Scientist: The target is a DUF3347 domain-containing protein from Bacteroidaceae.

Target sequence: MKKFGLTLVAALAFSASVLANGVNDSTTVAKWDGSINKAKLSKYLKLTVTQKEEVADICDYFQEQMKTANRSTKNADQKVRNAVYGNLKLMKETLDEKQYAKYVRLMALTLNNKGINVEK

Starting minibinder sequence: SALIKAFKQFFIAYYQNSSEEELNKWEEKKLKELRKNGMSEKNIQKAIRFSKYIEENDGEYSDEYLKELEEQ

The two are predicted to dock like this:
């Protein structure tokens, strides 16, 4: 039946989309490499010039930590938790209270969407 | 709901794509996926409206807006 063929094609297209999302590393298909668009984040948080430089450095460091965690064969979950909590601590030191609340919301939604649990 | 989940995915994608071209391509693929998974065209239009709202409001939305859009 024609409709069943479309269902199979949709399943193959979904599989190709999943493979495209995981091309970097099979262990990163379900995991996030930590990247966030810096320009959009700066606009979202209304960062000052000084904050923009600091936040960019914090984001770069976080991405390095997440990539390291994603390559790890041991303690990957702990490395992810450490990266996330460290990131939140650094952002809290850089951002004011209003900016930080907005950042935490974005981080929490991203973690939930990626299936990343950082509960201690 | 599937529509609220889609809204959150569009919100996150706004921050996950480095260029407007890449975001547009992601959104086109996502809308096709949602249609194939059975989302009504009415709800597809809500997802499109949400994406435009996010862009117009510097990546922000309120819970009130999200509820109002879902209920339209």
């Amino acid at each position: 039946m024609k409709k069943f063929g479309l269902t199979l094609v949709a399943a193959l297209a979904f599989s190709a989309s999943v493979l495209a999302n995981g091309v970097n590393d099979s262990t990163t298909v379900a995991k996030w490499d930590g990247s966030i668009n810096k320009a959009k984040l700066s606009k979202y948080l209304k960062l000052t010039v000084t904050q923009k430089e600091e936040v960019a450095d914090i984001c770069d460091y976080f991405q390095e930590q997440m990539k390291t965690a994603n390559r790890s064969t041991k303690n990957a979950d702990q490395k992810v938790r450490n990266a996330v909590y460290g990131n939140l601590k650094l952002m809290k030191e850089t951002l004011d209270e209003k900016q930080y609340a907005k950042y935490v919301r974005l981080m929490a939604l991203t973690l939930n969407n990626k299936g990343i649990n950082v509960e201690k | 709901s599937a529509l609220i989940k889609a809204f959150k995915q569009f919100f996150i994608a706004y921050y996950q794509n480095s260029s407007e071209e890449e975001l547009n391509k992601w959104e086109e693929k996502k809308l096709k996926e949602l249609r194939k998974n059975g989302m009504s065209e009415k709800n597809i239009q809500k997802a499109i409206r949400f994406s435009k709202y996010i862009e117009e409001n510097d990546g922000e939305y309120s819970d009130e807006y999200l509820k109002e859009l879902e209920e339209q």

Colleague: Every structure and outcome here is a computed prediction, not a measurement.

Scientist: How does the binder fare with p.Asp63Glu?

Colleague: It is far inferior to the start by the score. Asp63, in helix 4, forms a salt bridge with target Arg105. Glutamate keeps the charge, yet the mutant cannot be placed reliably. Its extra methylene may spoil the geometry.

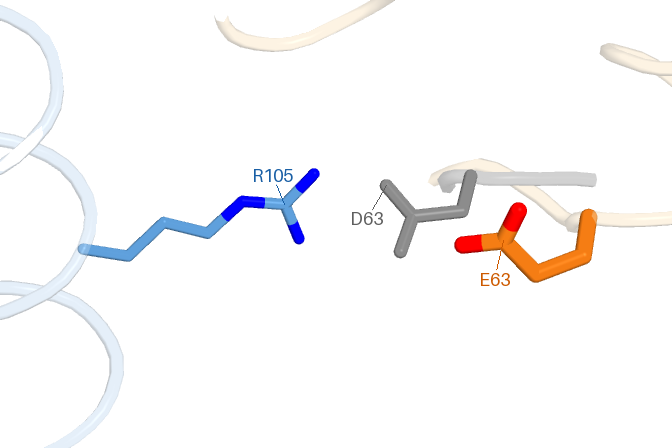
The p.Asp63Glu edit is overlaid on the earlier pose, with the old side chain gray, the new orange and target Arg105 blue. These views use one predicted model apiece and draw its polar contacts as dashes; the text goes by what most predictions agree on, which may be fewer bonds.

Scientist: What about p.Glu55Lys with p.Tyr61Ala?

Colleague: The score is about level, so the start remains the incumbent. Position 55, in helix 3, has no stable contact either way, while alanine loses loop residue Tyr61's packing against target Arg105. The binder shifts: Phe11 leaves target Leu106, and Gln16 trades hydrogen bonds to target Trp32 and Ser35 for Lys114. New links from binder Gln9 and Glu60 to target Asn113 and Lys46, respectively, may compensate.

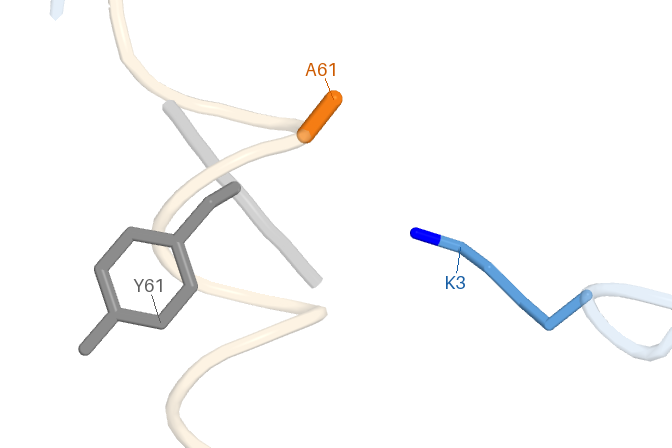
The p.Tyr61Ala edit appears in the new pose with target Lys3.

Scientist: And p.Tyr15Arg?

Colleague: By the score, it is far inferior. Tyr15, in helix 1, rests against target Lys40, Tyr44 and Leu106, and its backbone hydrogen-bonds to that of target Asn37. Arginine yields no dependable pose, suggesting that a flexible, charged chain cannot replace the ring.

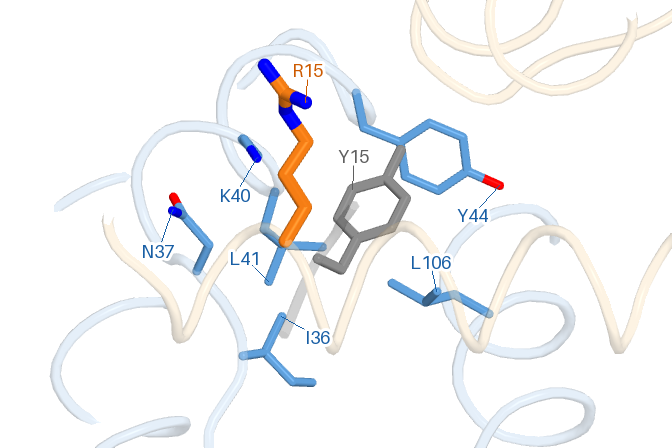
The p.Tyr15Arg edit is overlaid among target Asn37, Lys40, Tyr44 and Leu106.

Scientist: What does p.Lys36Tyr do?

Colleague: This mutant is inferior by the score. Neither residue at this helix 2 position steadily touches the target. The pose moves, but the contacts do not explain the loss.

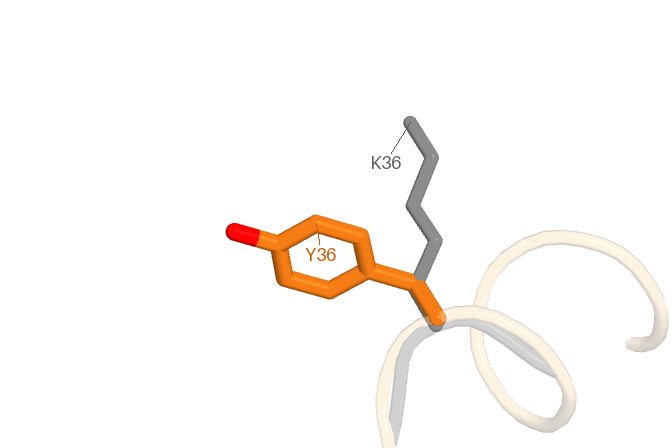
The p.Lys36Tyr edit has no target residue near enough to draw.

Scientist: How about p.Phe11Val with p.Tyr14Phe?

Colleague: The pair is far inferior by the score, with no trustworthy pose. In helix 1, Phe11 lies against target Leu106 and Leu109, while Tyr14 meets target Lys40 through packing and a backbone hydrogen bond. Valine may be too short to reach the leucines, but this mutant cannot separate the edits.

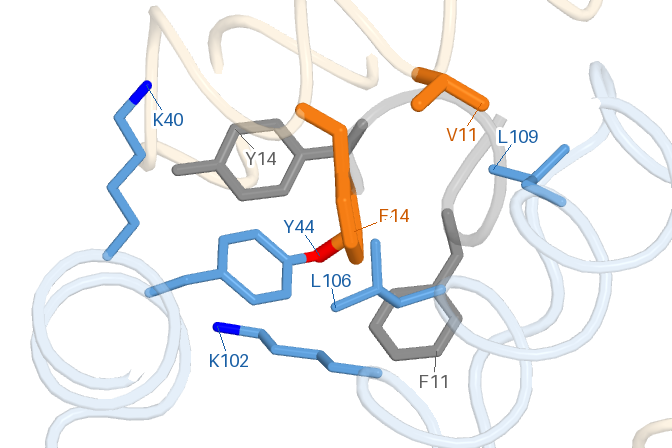
Both p.Phe11Val and p.Tyr14Phe appear with target Lys40, Leu106 and Leu109.

Scientist: And p.Asn17Glu with p.Ser18Asn?

Colleague: Together they are inferior by the score. In this binder loop, residue 17 keeps its backbone hydrogen bond to target Asn37, and residue 18 still only grazes it. The contacts offer no explanation.

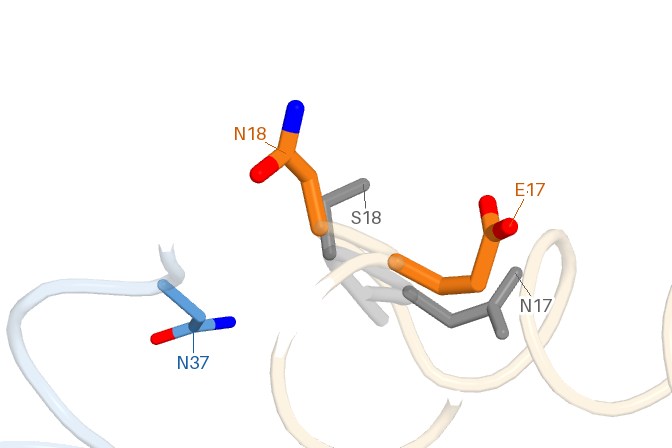
The edits p.Asn17Glu and p.Ser18Asn are shown beside target Asn37.

Scientist: What happens with p.Gln16Ile?

Colleague: The score rates it inferior. Gln16, in helix 1, hydrogen-bonds to target Trp32 and the backbone of target Ser35, which isoleucine's side chain cannot do. In a different pose, Ile16 takes up the target contacts Tyr15 has in the incumbent: Asn37, Lys40, Tyr44 and Leu106. That site may draw in the new hydrophobic residue, displacing the helix.

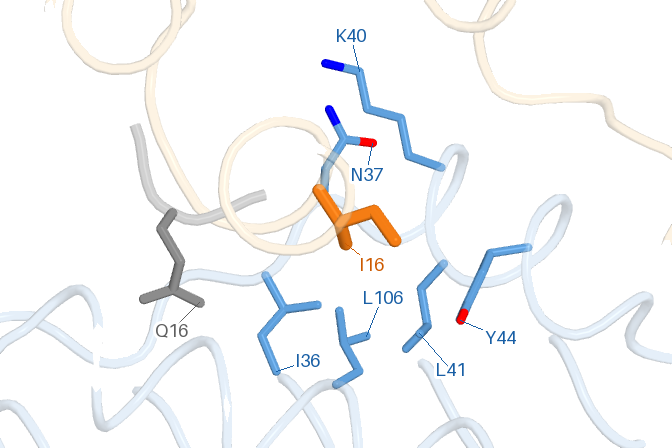
The p.Gln16Ile edit appears in the new pose with target Asn37, Lys40, Tyr44 and Leu106.

Scientist: And p.Ile12Val?

Colleague: It is far superior by the score and becomes the incumbent. Both residues pack from helix 1 against target Leu109, Thr110 and Asn113. Valine is similarly branched and hydrophobic but a carbon smaller, so it may fit with less crowding, although the unchanged contacts cannot confirm that.

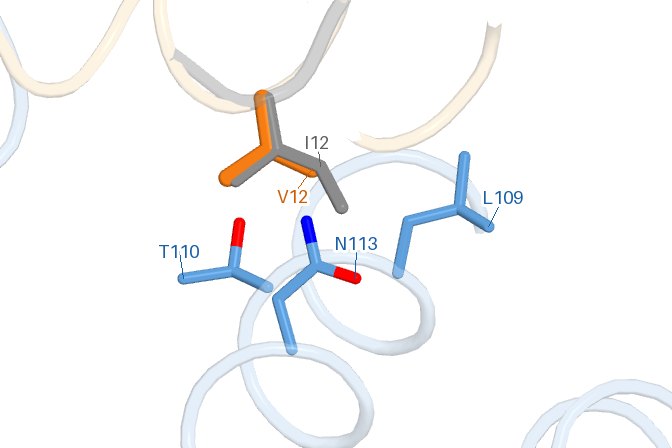
The p.Ile12Val edit appears in the new pose with target Leu109, Thr110 and Asn113.

Scientist: With Val12 in place, how does p.Tyr15Phe fare?

Colleague: This mutant is superior by the score and is carried forward. Phe15 keeps tyrosine's contacts with target Asn37, Lys40, Tyr44 and Leu106, and adds Leu41. Dropping the hydroxyl probably lets the ring settle into these largely nonpolar surroundings.

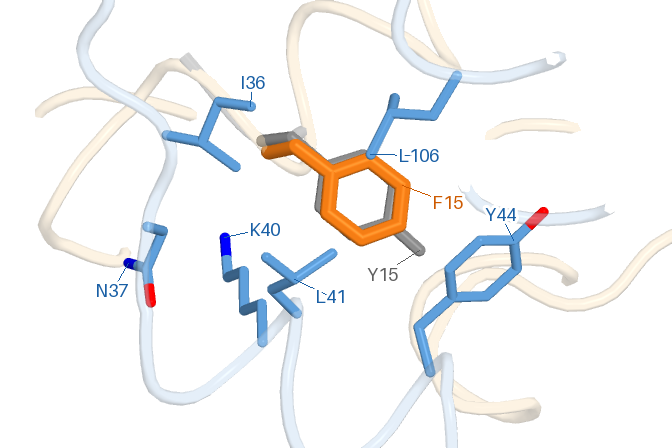
Target Asn37, Lys40, Leu41, Tyr44 and Leu106 are drawn around p.Tyr15Phe.

Scientist: What about p.Glu33Met?

Colleague: The score is essentially unchanged, and the edit is not kept. Position 33, in helix 2, makes no lasting target contact with either residue. Elsewhere, binder Glu60 stops packing against target Tyr44, apparently at little cost.

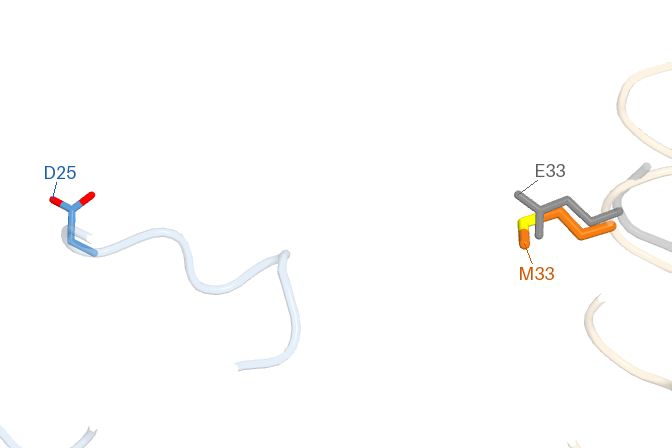
The p.Glu33Met edit is shown with target Asp25.

Scientist: And p.Glu33Gln with p.Glu60Pro?

Colleague: That combination is far inferior by the score. Residue 33 still has no steady partner. In the loop, Pro60 touches target Tyr44 but loses glutamate's salt bridge to target Lys102, and the pose shifts. Lost charge or a stiffer backbone could be responsible, though neither edit is isolated.

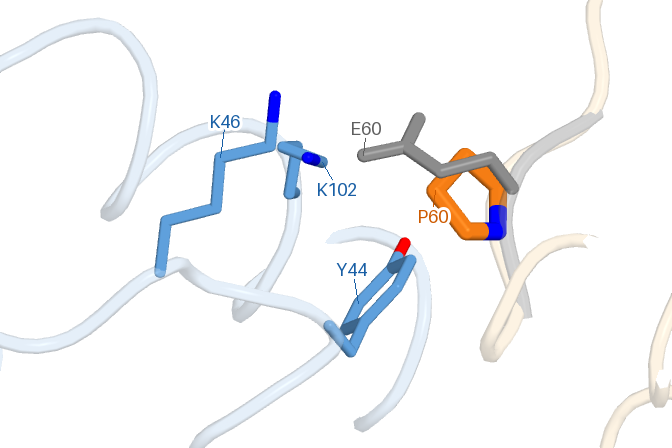
The p.Glu60Pro edit is shown with target Tyr44, Lys46 and Lys102.

Scientist: How does p.Phe15Gln compare?

Colleague: It is far inferior by the score, and its placement is uncertain. Glutamine's polar amide presumably cannot reproduce the ring's broad packing against target Lys40, Leu41, Tyr44 and Leu106.

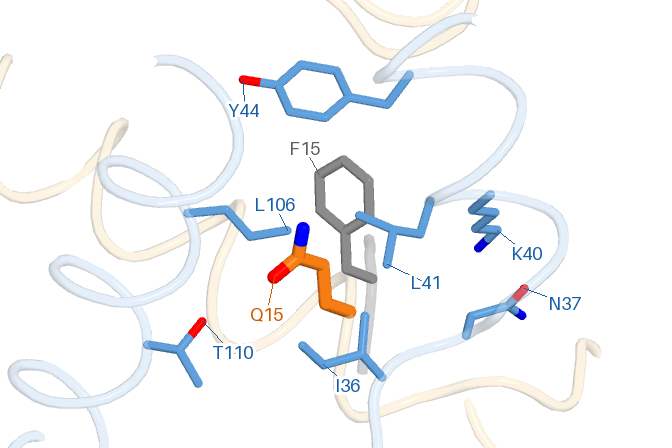
The p.Phe15Gln edit is overlaid among target Lys40, Leu41, Tyr44 and Leu106.

Scientist: What of p.Lys30Leu with p.Glu60Asp?

Colleague: By the score they are far inferior, and no reliable pose emerges. Lys30, in helix 2, only brushes target Asp25, whereas Glu60 meets target Tyr44 and pairs with Lys102. Aspartate may be too short for that salt bridge, but the leucine could also contribute.

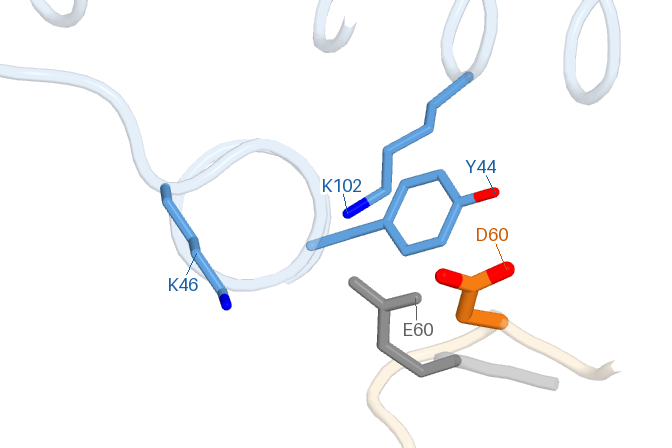
The p.Glu60Asp edit is overlaid beside target Tyr44, Lys46 and Lys102.

Scientist: And p.Lys8Glu with p.Asn17Phe?

Colleague: The pair is superior by the score, so both join the incumbent. Residue 8, in helix 1, still leans on target Leu109, and loop residue 17 retains its backbone hydrogen bond to target Asn37. Glutamate might suit this lysine-rich target, but the contacts do not explain the gain, and neither edit can be credited alone.

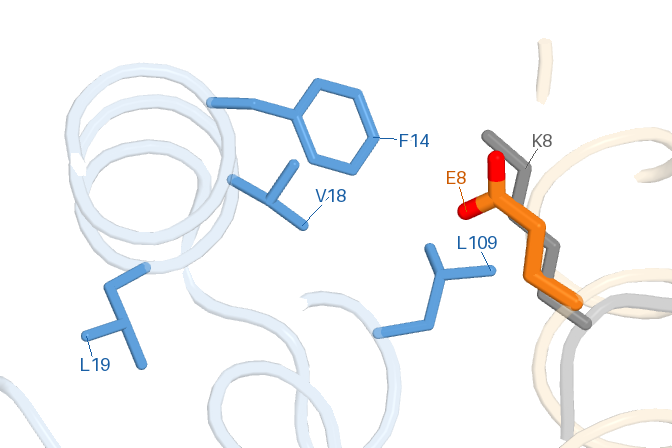
The p.Lys8Glu edit is shown with target Phe14, Val18, Leu19 and Leu109.

Scientist: What does p.Tyr14Phe do by itself?

Colleague: It roughly ties on the score, so Tyr14 stays. The packing and backbone hydrogen bond with target Lys40 survive, making the hydroxyl look dispensable. That points to p.Phe11Val as the problem in the earlier pair, although the background now differs.

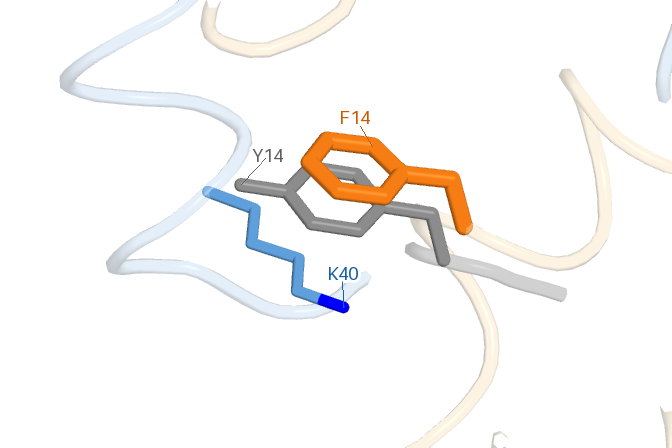
Target Lys40 is drawn beside p.Tyr14Phe.

Scientist: And p.Ser18Leu?

Colleague: The score is about the same, and the incumbent stands. Either loop residue merely skims target Asn37, so the added hydrophobic bulk seems to find little to pack against.

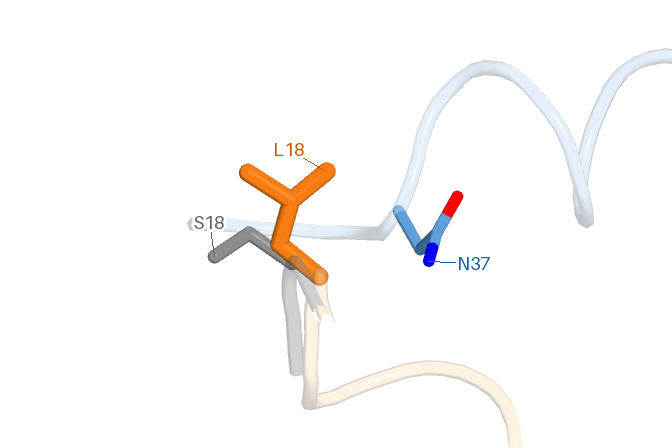
Target Asn37 is drawn beside p.Ser18Leu.

Scientist: How does p.Phe15Gln fare on this incumbent?

Colleague: Again it is far inferior by the score, without a credible pose. Binder Glu8 and Phe17 evidently cannot make up for removing the ring from target Lys40, Leu41, Tyr44 and Leu106.

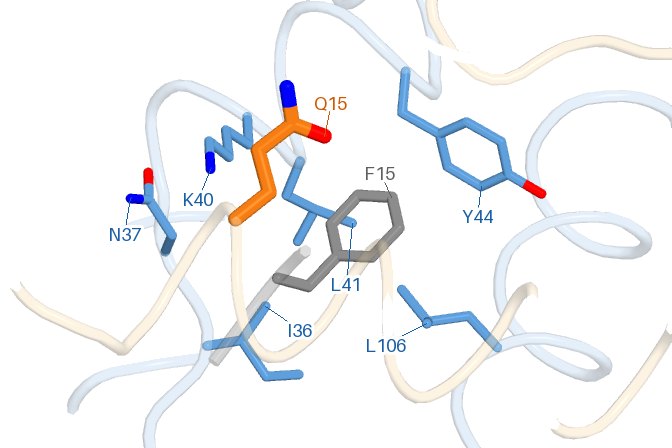
The p.Phe15Gln edit is overlaid among target Asn37, Lys40, Leu41, Tyr44 and Leu106.

Scientist: What about p.Lys29Met?

Colleague: It is comparable by the score and is not adopted. Neither side chain at this helix 2 position consistently reaches the target, which may be why removing the charge matters little.

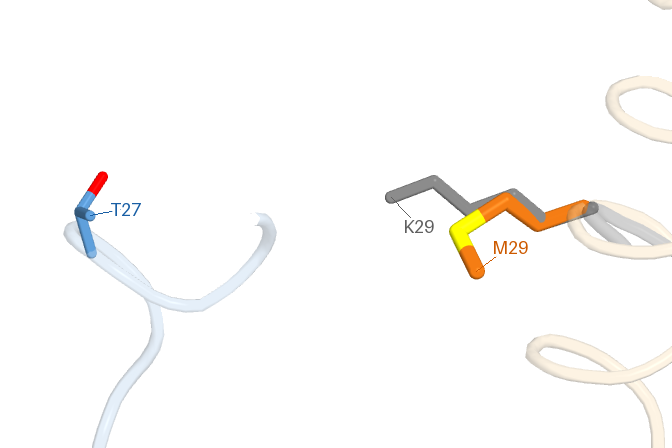
The p.Lys29Met edit is shown with target Thr27.

Scientist: And p.Phe11Met with p.Tyr14Ile?

Colleague: This mutant is far inferior by the score and cannot be positioned with confidence. The incumbent's Phe11 rests on target Tyr44, Leu106 and Leu109, and its Tyr14 on target Lys40. Both replacements are hydrophobic, so ring shape may matter at either position or both.

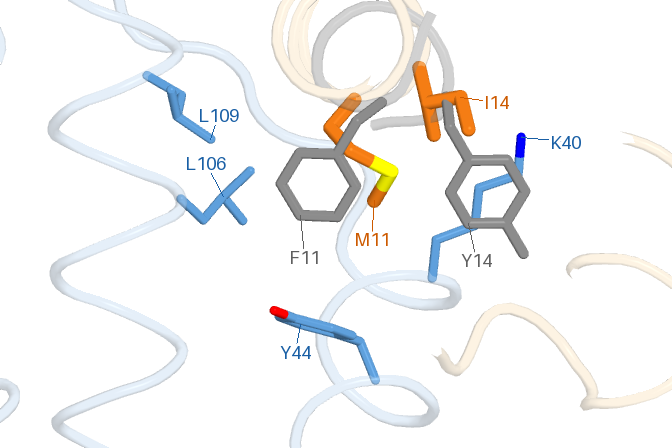
Both p.Phe11Met and p.Tyr14Ile are overlaid beside target Lys40, Tyr44, Leu106 and Leu109.

Scientist: Which design ranks highest overall?

Colleague: The one carrying p.Lys8Glu, p.Ile12Val, p.Tyr15Phe and p.Asn17Phe. It is far superior to the start by the score, with a confidently predicted interface.

Its sequence: SALIKAFEQFFVAYFQFSSEEELNKWEEKKLKELRKNGMSEKNIQKAIRFSKYIEENDGEYSDEYLKELEEQ

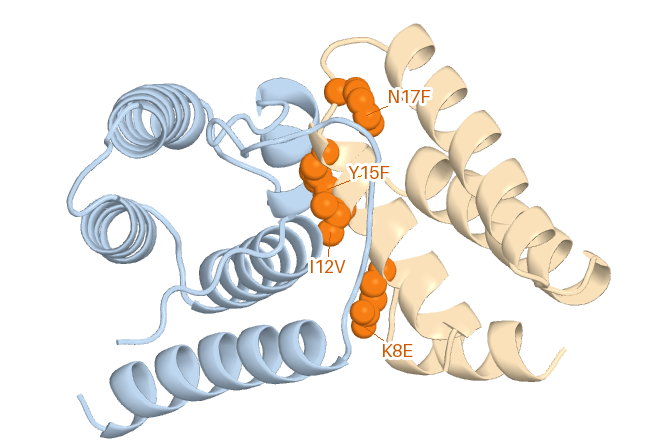
The whole complex shows the target in pale blue, the binder in pale orange and side chains that differ from the start as orange spheres.

Scientist: What does this target want from a binder?

Colleague: The predictions favor a helix presenting a closely fitted hydrophobic face. That means phenylalanine at binder position 15 against target Lys40, Leu41, Tyr44 and Leu106, a compact valine at 12 against target Leu109, Thr110 and Asn113, and probably an aromatic ring at 11. Tyrosine or phenylalanine serves at 14.

Around that face, they favor polar partners: binder Gln16 for target Trp32 and Ser35, and binder Glu60 for target Lys102. Binder Asp63 is preferred to glutamate, while Glu8 and Phe17 are supported only as a pair. The final model also pairs binder Glu20, Asp58 and Tyr61 with target Lys40, Lys43 and Arg105, respectively, though no mutant isolates their contributions.

They disfavor arginine or glutamine at binder position 15, isoleucine at 16, tyrosine at 36 and, judging from paired edits, proline or aspartate at 60. Adding hydrophobic side chains at the peripheral positions 18, 29 and 33 brings no predicted benefit.